Mutating a helical minibinder against a hemerythrin-like protein

The target is a hemerythrin-like domain-containing protein from Pseudomonadota, possibly a single domain of it. Its binding site is mostly helical, with a hydrophobic patch bordered by charged side chains.

Target sequence: MSAETIVWDAARSALGVPEMDVTHREFVTQVAELIASDAAAFPARFSALVEHTRAHFAAEDANMQATHFPARSEHNSEHRRVLEEMGAFQRALQSGRSGLARTYVRDGIPAWFRQHLATMDSALAAHLKKQGAGVD

Starting binder, 66 residues: QREEELKRRLEKVEKLILELVFSPFRNLYKNGTDSDESMDELIDEGDEILDKLDKKLEEEEEELKQ

Predicted complex (target, then binder):
Amino acid sequence: MSAETIVWDAARSALGVPEMDVTHREFVTQVAELIASDAAAFPARFSALVEHTRAHFAAEDANMQATHFPARSEHNSEHRRVLEEMGAFQRALQSGRSGLARTYVRDGIPAWFRQHLATMDSALAAHLKKQGAGVD
Amino acid sequence: QREEELKRRLEKVEKLILELVFSPFRNLYKNGTDSDESMDELIDEGDEILDKLDKKLEEEEEELKQ
Repeated sequence: MSAETIVWDAARSALGVPEMDVTHREFVTQVAELIASDAAAFPARFSALVEHTRAHFAAEDANMQATHFPARSEHNSEHRRVLEEMGAFQRALQSGRSGLARTYVRDGIPAWFRQHLATMDSALAAHLKKQGAGVD
Repeated sequence: QREEELKRRLEKVEKLILELVFSPFRNLYKNGTDSDESMDELIDEGDEILDKLDKKLEEEEEELKQ
């Protein structure tokens, strides 16, 4: 059996923008801990992941705004969708339903994160690096 | 071996259910519409399906051990 566990791999996951890389590593750690948590701990850890994700997305938006990133609107739309999905599962967990929430965390979030990192975050990281290289 | 293959098939079905639950929202969301109640209903339906699948798998595993 080949279980897909979200794992930080600097060679494949690091974008070369320290603030993004630190926050992404924290996200991966929290997702892995959430996957491994028992039923009693899962709802609180899920809520902590939501708050971390909200803060992470807000920091990226501030950088997109400050540097006039051309795809800011599209990037933010993806972020809003993810937060709304997480909110729906937060509500399900408050009602005692956790089955699909666990599937979302085990399979949905890691698949989304890998794709988002490789596409939209890579584009943002390249943009941010050009802003620094332009100064030099 | 066989237990691992059943777990893999279950995980594949779980991913498909998750995609079916979110597919309408992801298309609708691109138009700027937010419908928390509709997403909640689809999640509830998905959880009901998962509960039924878990019960069927428990029955099959028990029968195989007899």

The binder lays two helices across target F89, L100 and Y104, while its acidic residues pair with target R91, R97 and R106. Every structure and binding effect described here is computed, not measured. Each mutant is compared with the parent sequence, meaning the best design so far.

The D47L/E48Q mutant is predicted to bind less tightly than the parent sequence. In the parent, binder D47 rests against target R97 and hydrogen-bonds to the backbone of L100, while binder E48 makes no lasting contact. Leucine cannot form that bond, which may explain the loss, but the mutant cannot be placed reliably on the target, so its contacts are unknown.

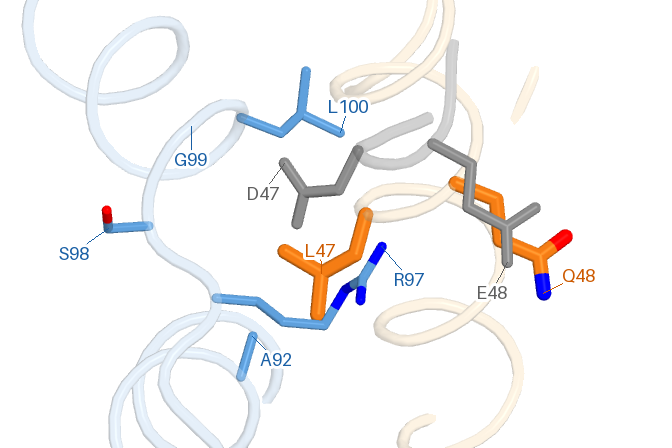
D47L and E48Q, laid onto the parent's pose near target R97, G99 and L100, with old side chains gray, new ones orange and target residues blue. In every panel, a dashed line is a polar contact in that particular model; the text follows the consensus of the predictions, so the two can differ.

Let's talk about K15Y with F22L. Together they are predicted to help binding greatly. On the binder's first helix, Y15 lies against target D107 as the lysine did, and L22 keeps phenylalanine's contacts with target E85, F89 and Y104. Nearby, binder E11 gains a backbone hydrogen bond with target R106 and binder F25 reaches target R81, although binder E14 leaves target T103. The helix may be seating better, but neither mutation can be credited alone. Both are carried forward.

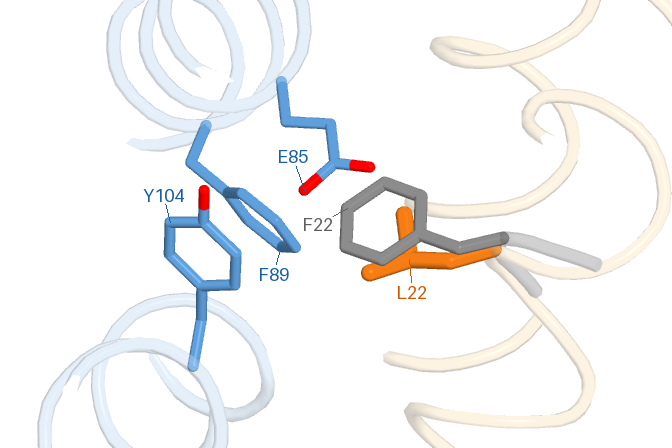
F22L beside target E85, F89 and Y104.

With E14T and G46W, engagement with the target likely fades sharply. Binder position 14 trades its salt bridge to target R106 for contact with T103, and position 46 only grazes target L100 before and after. Binder E11 also loses target R106, and binder L18 loses target L100. A bulky tryptophan in place of glycine could be shifting the helices, though the two effects cannot be separated. The parent sequence stays.

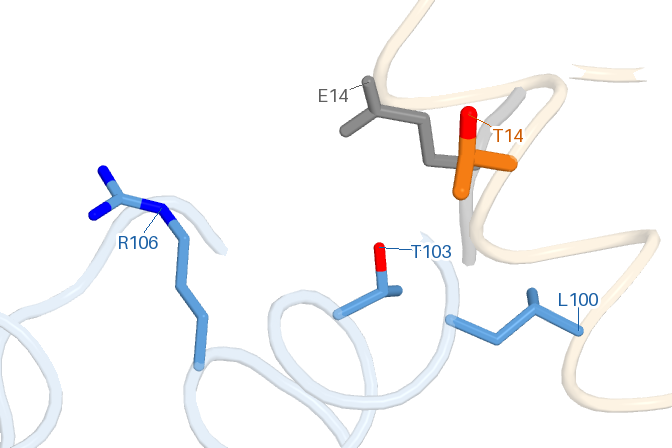
E14T with target L100, T103 and R106.

The E11Q/D34A mutant is expected to bind more tightly than the parent sequence. Binder Q11 keeps the glutamate's contact and backbone hydrogen bond with target R106, and loop position 34 has no steady contact either way. Elsewhere, binder D36 gains a salt bridge to target R91, while binder L18 and M39 lose target F89 and E85, respectively. Removing negative charge near D36 may help it settle against the arginine. Both mutations join the parent sequence.

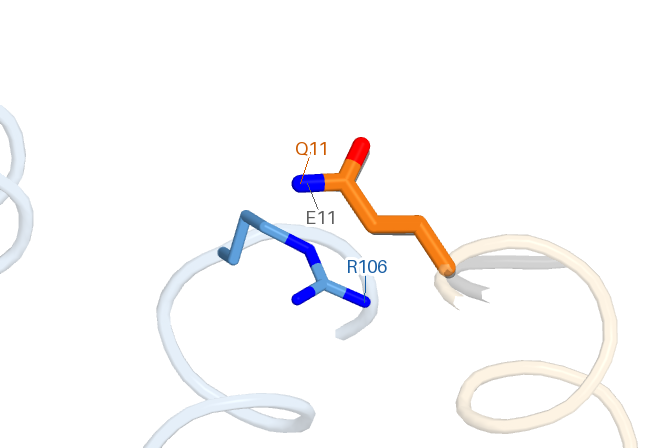
E11Q next to target R106.

Consider Y29Q with D47M. The pair hurts predicted binding badly and is dropped. Binder Y29 leans on target R81 and E84, and Q29 hydrogen-bonds to both, reaching R81 at its backbone. Binder M47 still touches target R97 and L100 but lacks aspartate's hydrogen bond to the L100 backbone. As with leucine, a hydrophobic side chain seems a poor substitute for that polar link.

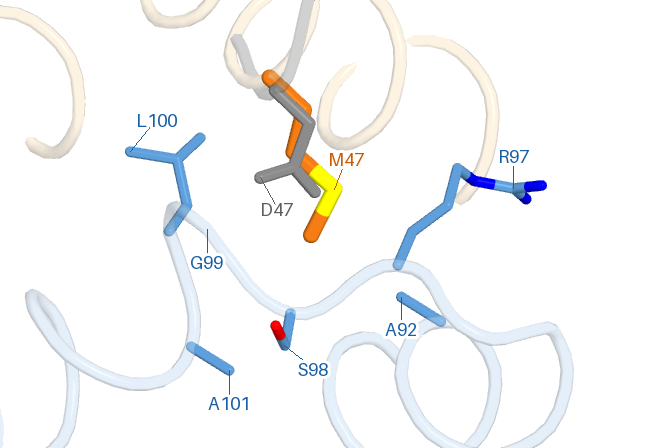
D47M among target R97, S98, G99 and L100.

With P24K and S35T, engagement likely intensifies. Neither binder position, 24 in the first helix or 35 in the loop, holds a steady target contact before or after, so contacts do not explain the gain. Proline disrupts helical hydrogen bonding, and replacing it might steady the helix, but the threonine could also contribute. This mutant becomes the parent sequence.

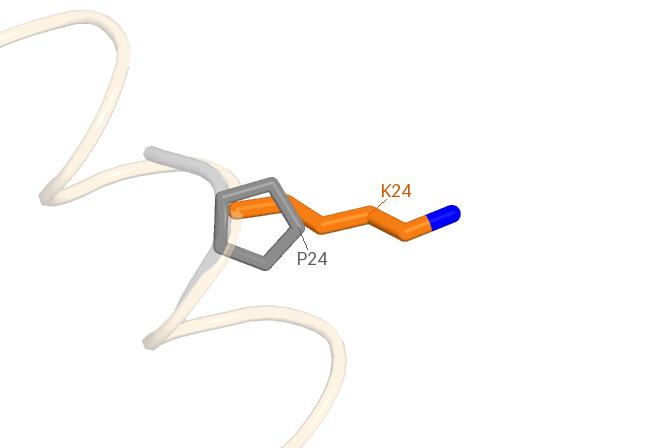
P24K, with no target residue close enough to draw.

The R8W/Y15N mutant is computed to bind about as tightly as the parent sequence and is not kept. Binder W8 gives up arginine's contact with target M1, while binder N15 stays against target D107 as tyrosine did. The salt bridge from binder R26 to target E85 also disappears. An aromatic ring at position 15 appears dispensable, hinting that F22L mattered more in the earlier pair.

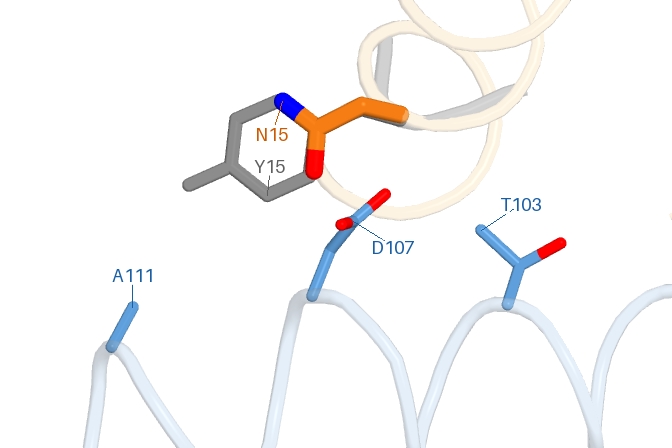
Y15N near target T103, D107 and A111.

Now take D44R with L50M. Predicted binding is about unchanged, so the parent sequence stays. Binder D44 forms a salt bridge with target R97, whereas R44 brings a like charge against it. Binder M50 covers target G99 and L100 as leucine did, though binder D47 no longer nestles against L100. Salt bridges exposed to water often contribute little, which may be why the charge reversal is tolerated.

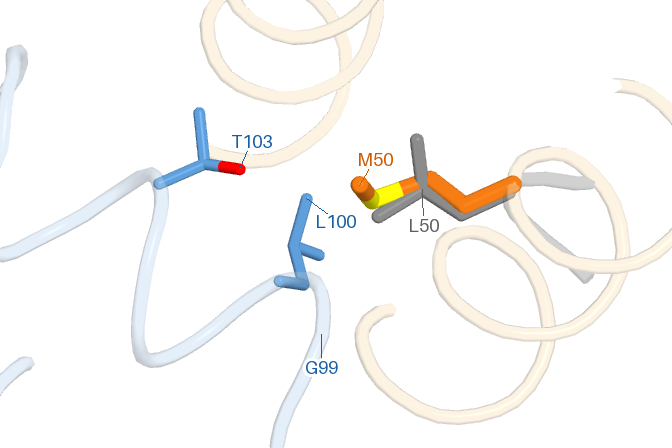
L50M beside target G99, L100 and T103.

The F25L/R26K mutant's engagement likely remains steady. Binder F25 now rests on target E85, which the smaller L25 only brushes. Binder K26 stays near the like-charged target R81 but loses arginine's salt bridge to E85, and binder Y29 picks up target R80. These two links to E85 appear to matter little. Neither mutation is kept.

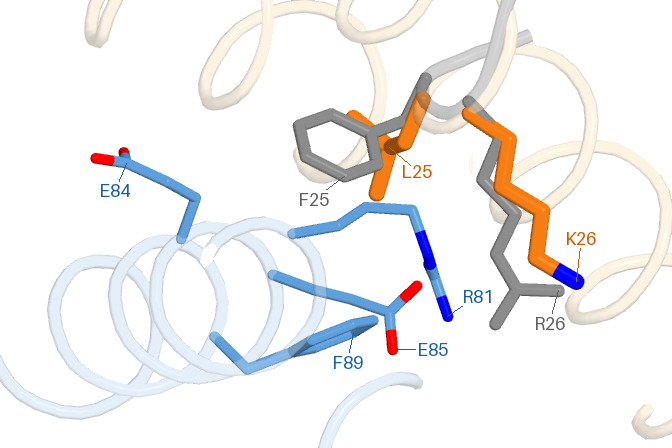
R26K and F25L with target R81, E84, E85 and F89.

The F25M/Y29N mutant is predicted to bind about as well as the parent sequence, which is retained. Binder M25 skims target E85 and A88, where phenylalanine sat against E85. Binder N29 replaces tyrosine's contacts with target R81 and E84, including a hydrogen bond to the R81 backbone, with a hydrogen bond to E84. Binder L22 loses target F89. This charged edge of the site seems not to need aromatic partners.

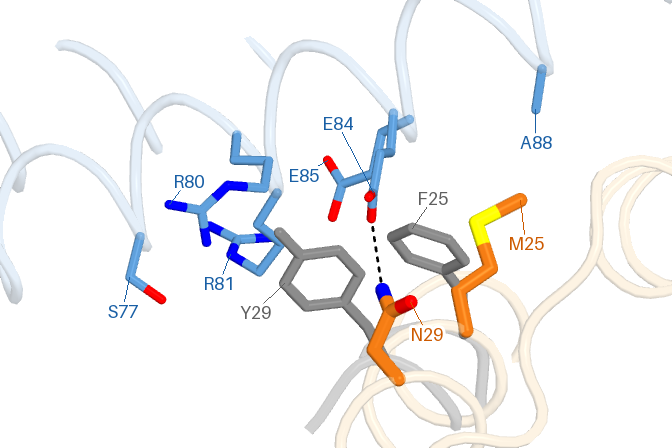
Y29N and F25M near target R81, E84, E85 and A88.

Let's look at R8L with L18K. The combination severely hurts modelled binding and is discarded. Binder L8 loses target M1, but so did W8 without evident cost, which points toward position 18. There, leucine lies on target L100, T103 and Y104, whereas lysine leaves L100 and extends to D107 and G108. The salt bridges from binder E14 and R26 vanish too. Putting a charge into this largely hydrophobic patch is probably costly, even with an aspartate nearby.

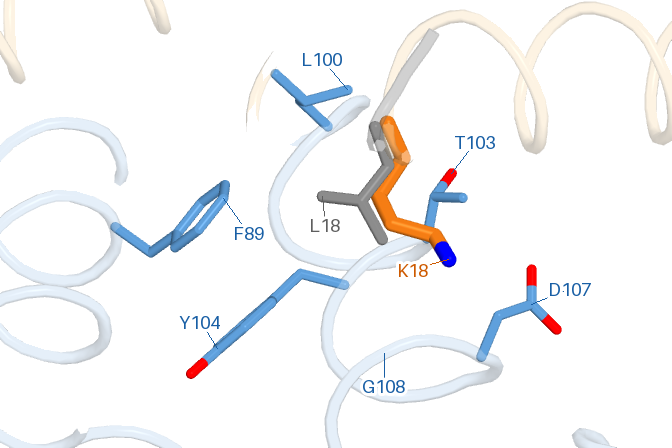
L18K among target F89, L100, T103, Y104, D107 and G108.

With I17K and D40T, engagement likely falls steeply, and the parent sequence stands. In the parent, binder I17 just reaches target L100, and binder D40 forms a salt bridge with target R91. No dependable bound arrangement emerges for the mutant. A new charge near L100, the removal of R91's acidic partner, or both could be responsible.

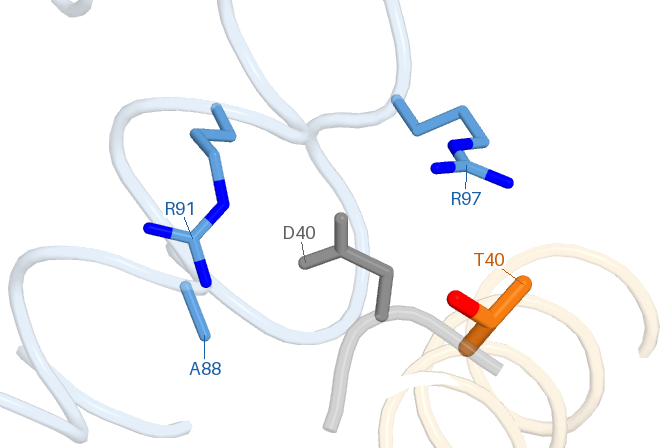
D40T with target A88, R91 and R97.

The E14Q/D47E mutant is expected to bind far less tightly than the parent sequence and is set aside. Its placement on the target is uncertain, so only the old contacts guide us. Binder E14 pairs with target R106, and binder D47 now hydrogen-bonds to the backbones of target G99 and L100. Glutamate keeps aspartate's charge but is one carbon longer, so it may overshoot those backbone groups. E14Q could share the blame.

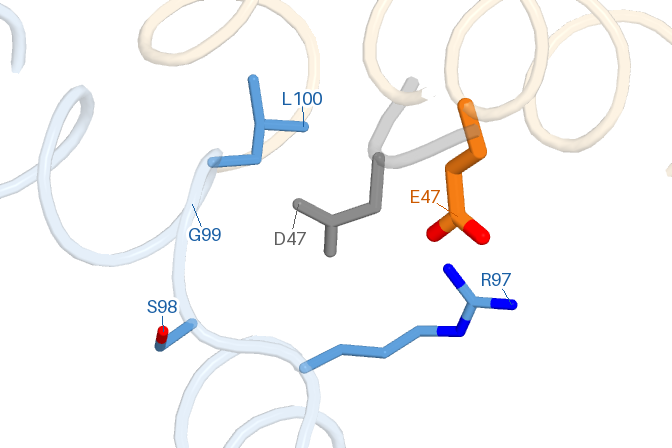
D47E, laid onto the parent's pose, beside target R97, S98, G99 and L100.

Turn to Y29K with I43V. These leave predicted binding much the same and are not adopted. Binder K29 gives up tyrosine's hold on target R81 but forms a salt bridge with E84. Binder V43 keeps isoleucine's contact with target F89 while losing A88, and binder R26 loses its packing against target R81 and its bridge to E85. A slightly smaller hydrophobic residue seems acceptable at 43, unless the new salt bridge masks a cost.

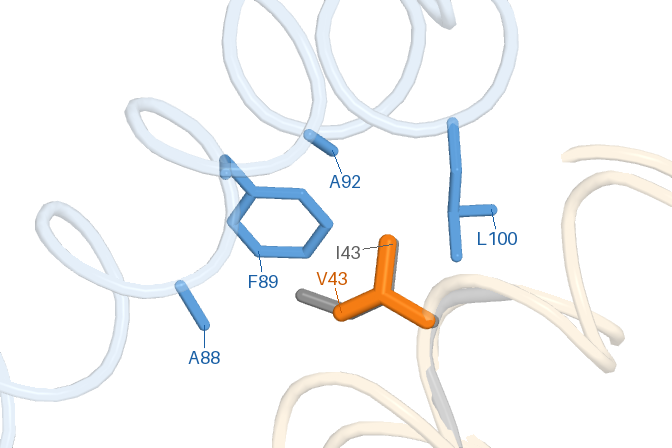
I43V near target A88, F89, A92 and L100.

The E14R/F25M mutant's engagement likely holds steady, leaving the parent sequence in place. Binder R14 loses the salt bridge to target R106 and only brushes L100 and T103. Binder M25 keeps contact with target E85, and binder Y29 gains target R80. The R106 bridge therefore looks expendable, which shifts suspicion for the earlier losses toward G46W and D47E.

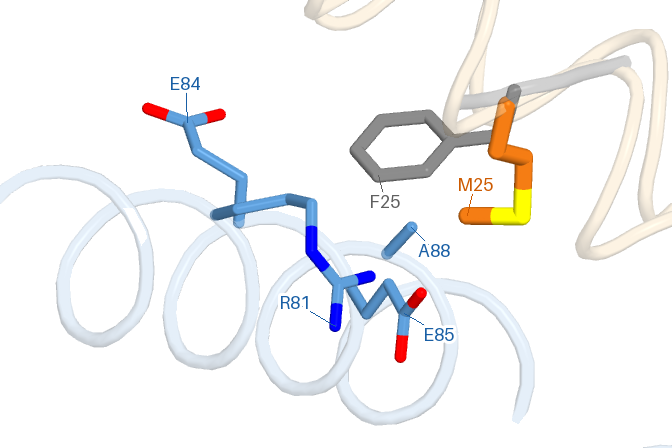
F25M with target R81, E84, E85 and A88.

The Y29N/D47A mutant is predicted to bind less tightly than the parent sequence and is not kept. Binder N29 only skims tyrosine's partners, target R81 and E84. Binder A47 loses target R97 and the backbone hydrogen bonds, hardly reaching G99 and L100, and binder L22 and R26 also shed contacts. Since Y29N was tolerated alongside F25M, D47A is the likelier cause.

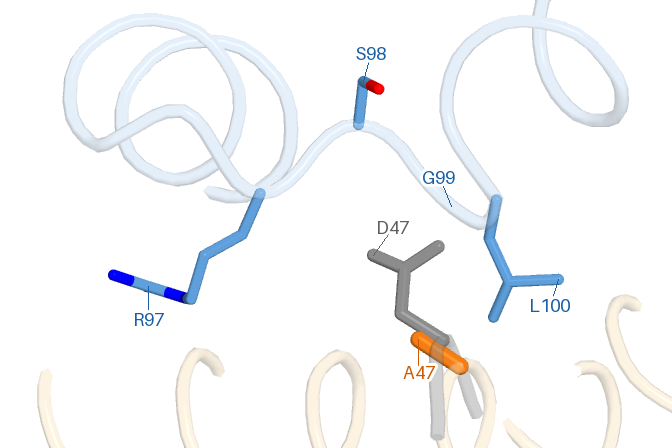
D47A beside target R97, S98, G99 and L100.

The best design overall carries E11Q, K15Y, F22L, P24K, D34A and S35T. It is predicted to bind far better than the starting binder, and its interface is modelled with confidence.

Final binder: QREEELKRRLQKVEYLILELVLSKFRNLYKNGTATDESMDELIDEGDEILDKLDKKLEEEEEELKQ

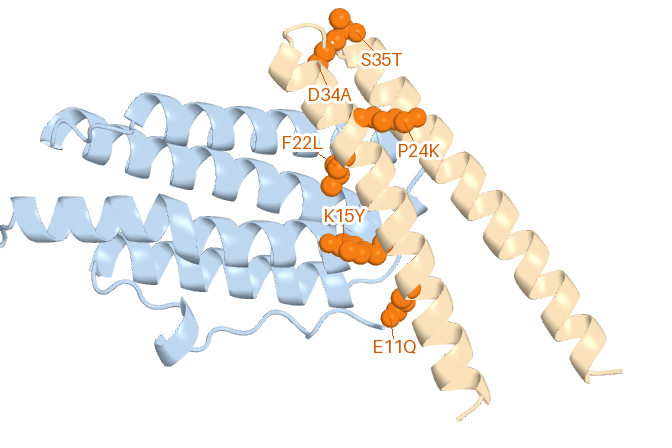
The whole final complex, with the target pale blue, the binder pale orange and side chains that differ from the start as orange spheres.

Against this target, the predictions favor a hydrophobic center with a precise polar anchor. Binder L18, V21, L22, I43 and L50 cover the patch around target F89, L100 and Y104, and modest hydrophobic swaps at 43 and 50 are tolerated. The apparent anchor is binder D47, whose short carboxylate side chain meets the backbone of target G99 and L100. Every mutant replacing it fares worse, although each carries a second mutation.

Binder positions 8, 14, 15, 25, 26, 29 and 44 accept other side chains in at least some pairings. The predicted gains come from Y15 with L22, Q11 with A34, and K24 with T35, so positions away from the interface deserve attention too. The predictions favor keeping I17 and D40 together, and they argue against bulk at 46, a positive charge at 18, and replacing the aspartate at 47, even with glutamate.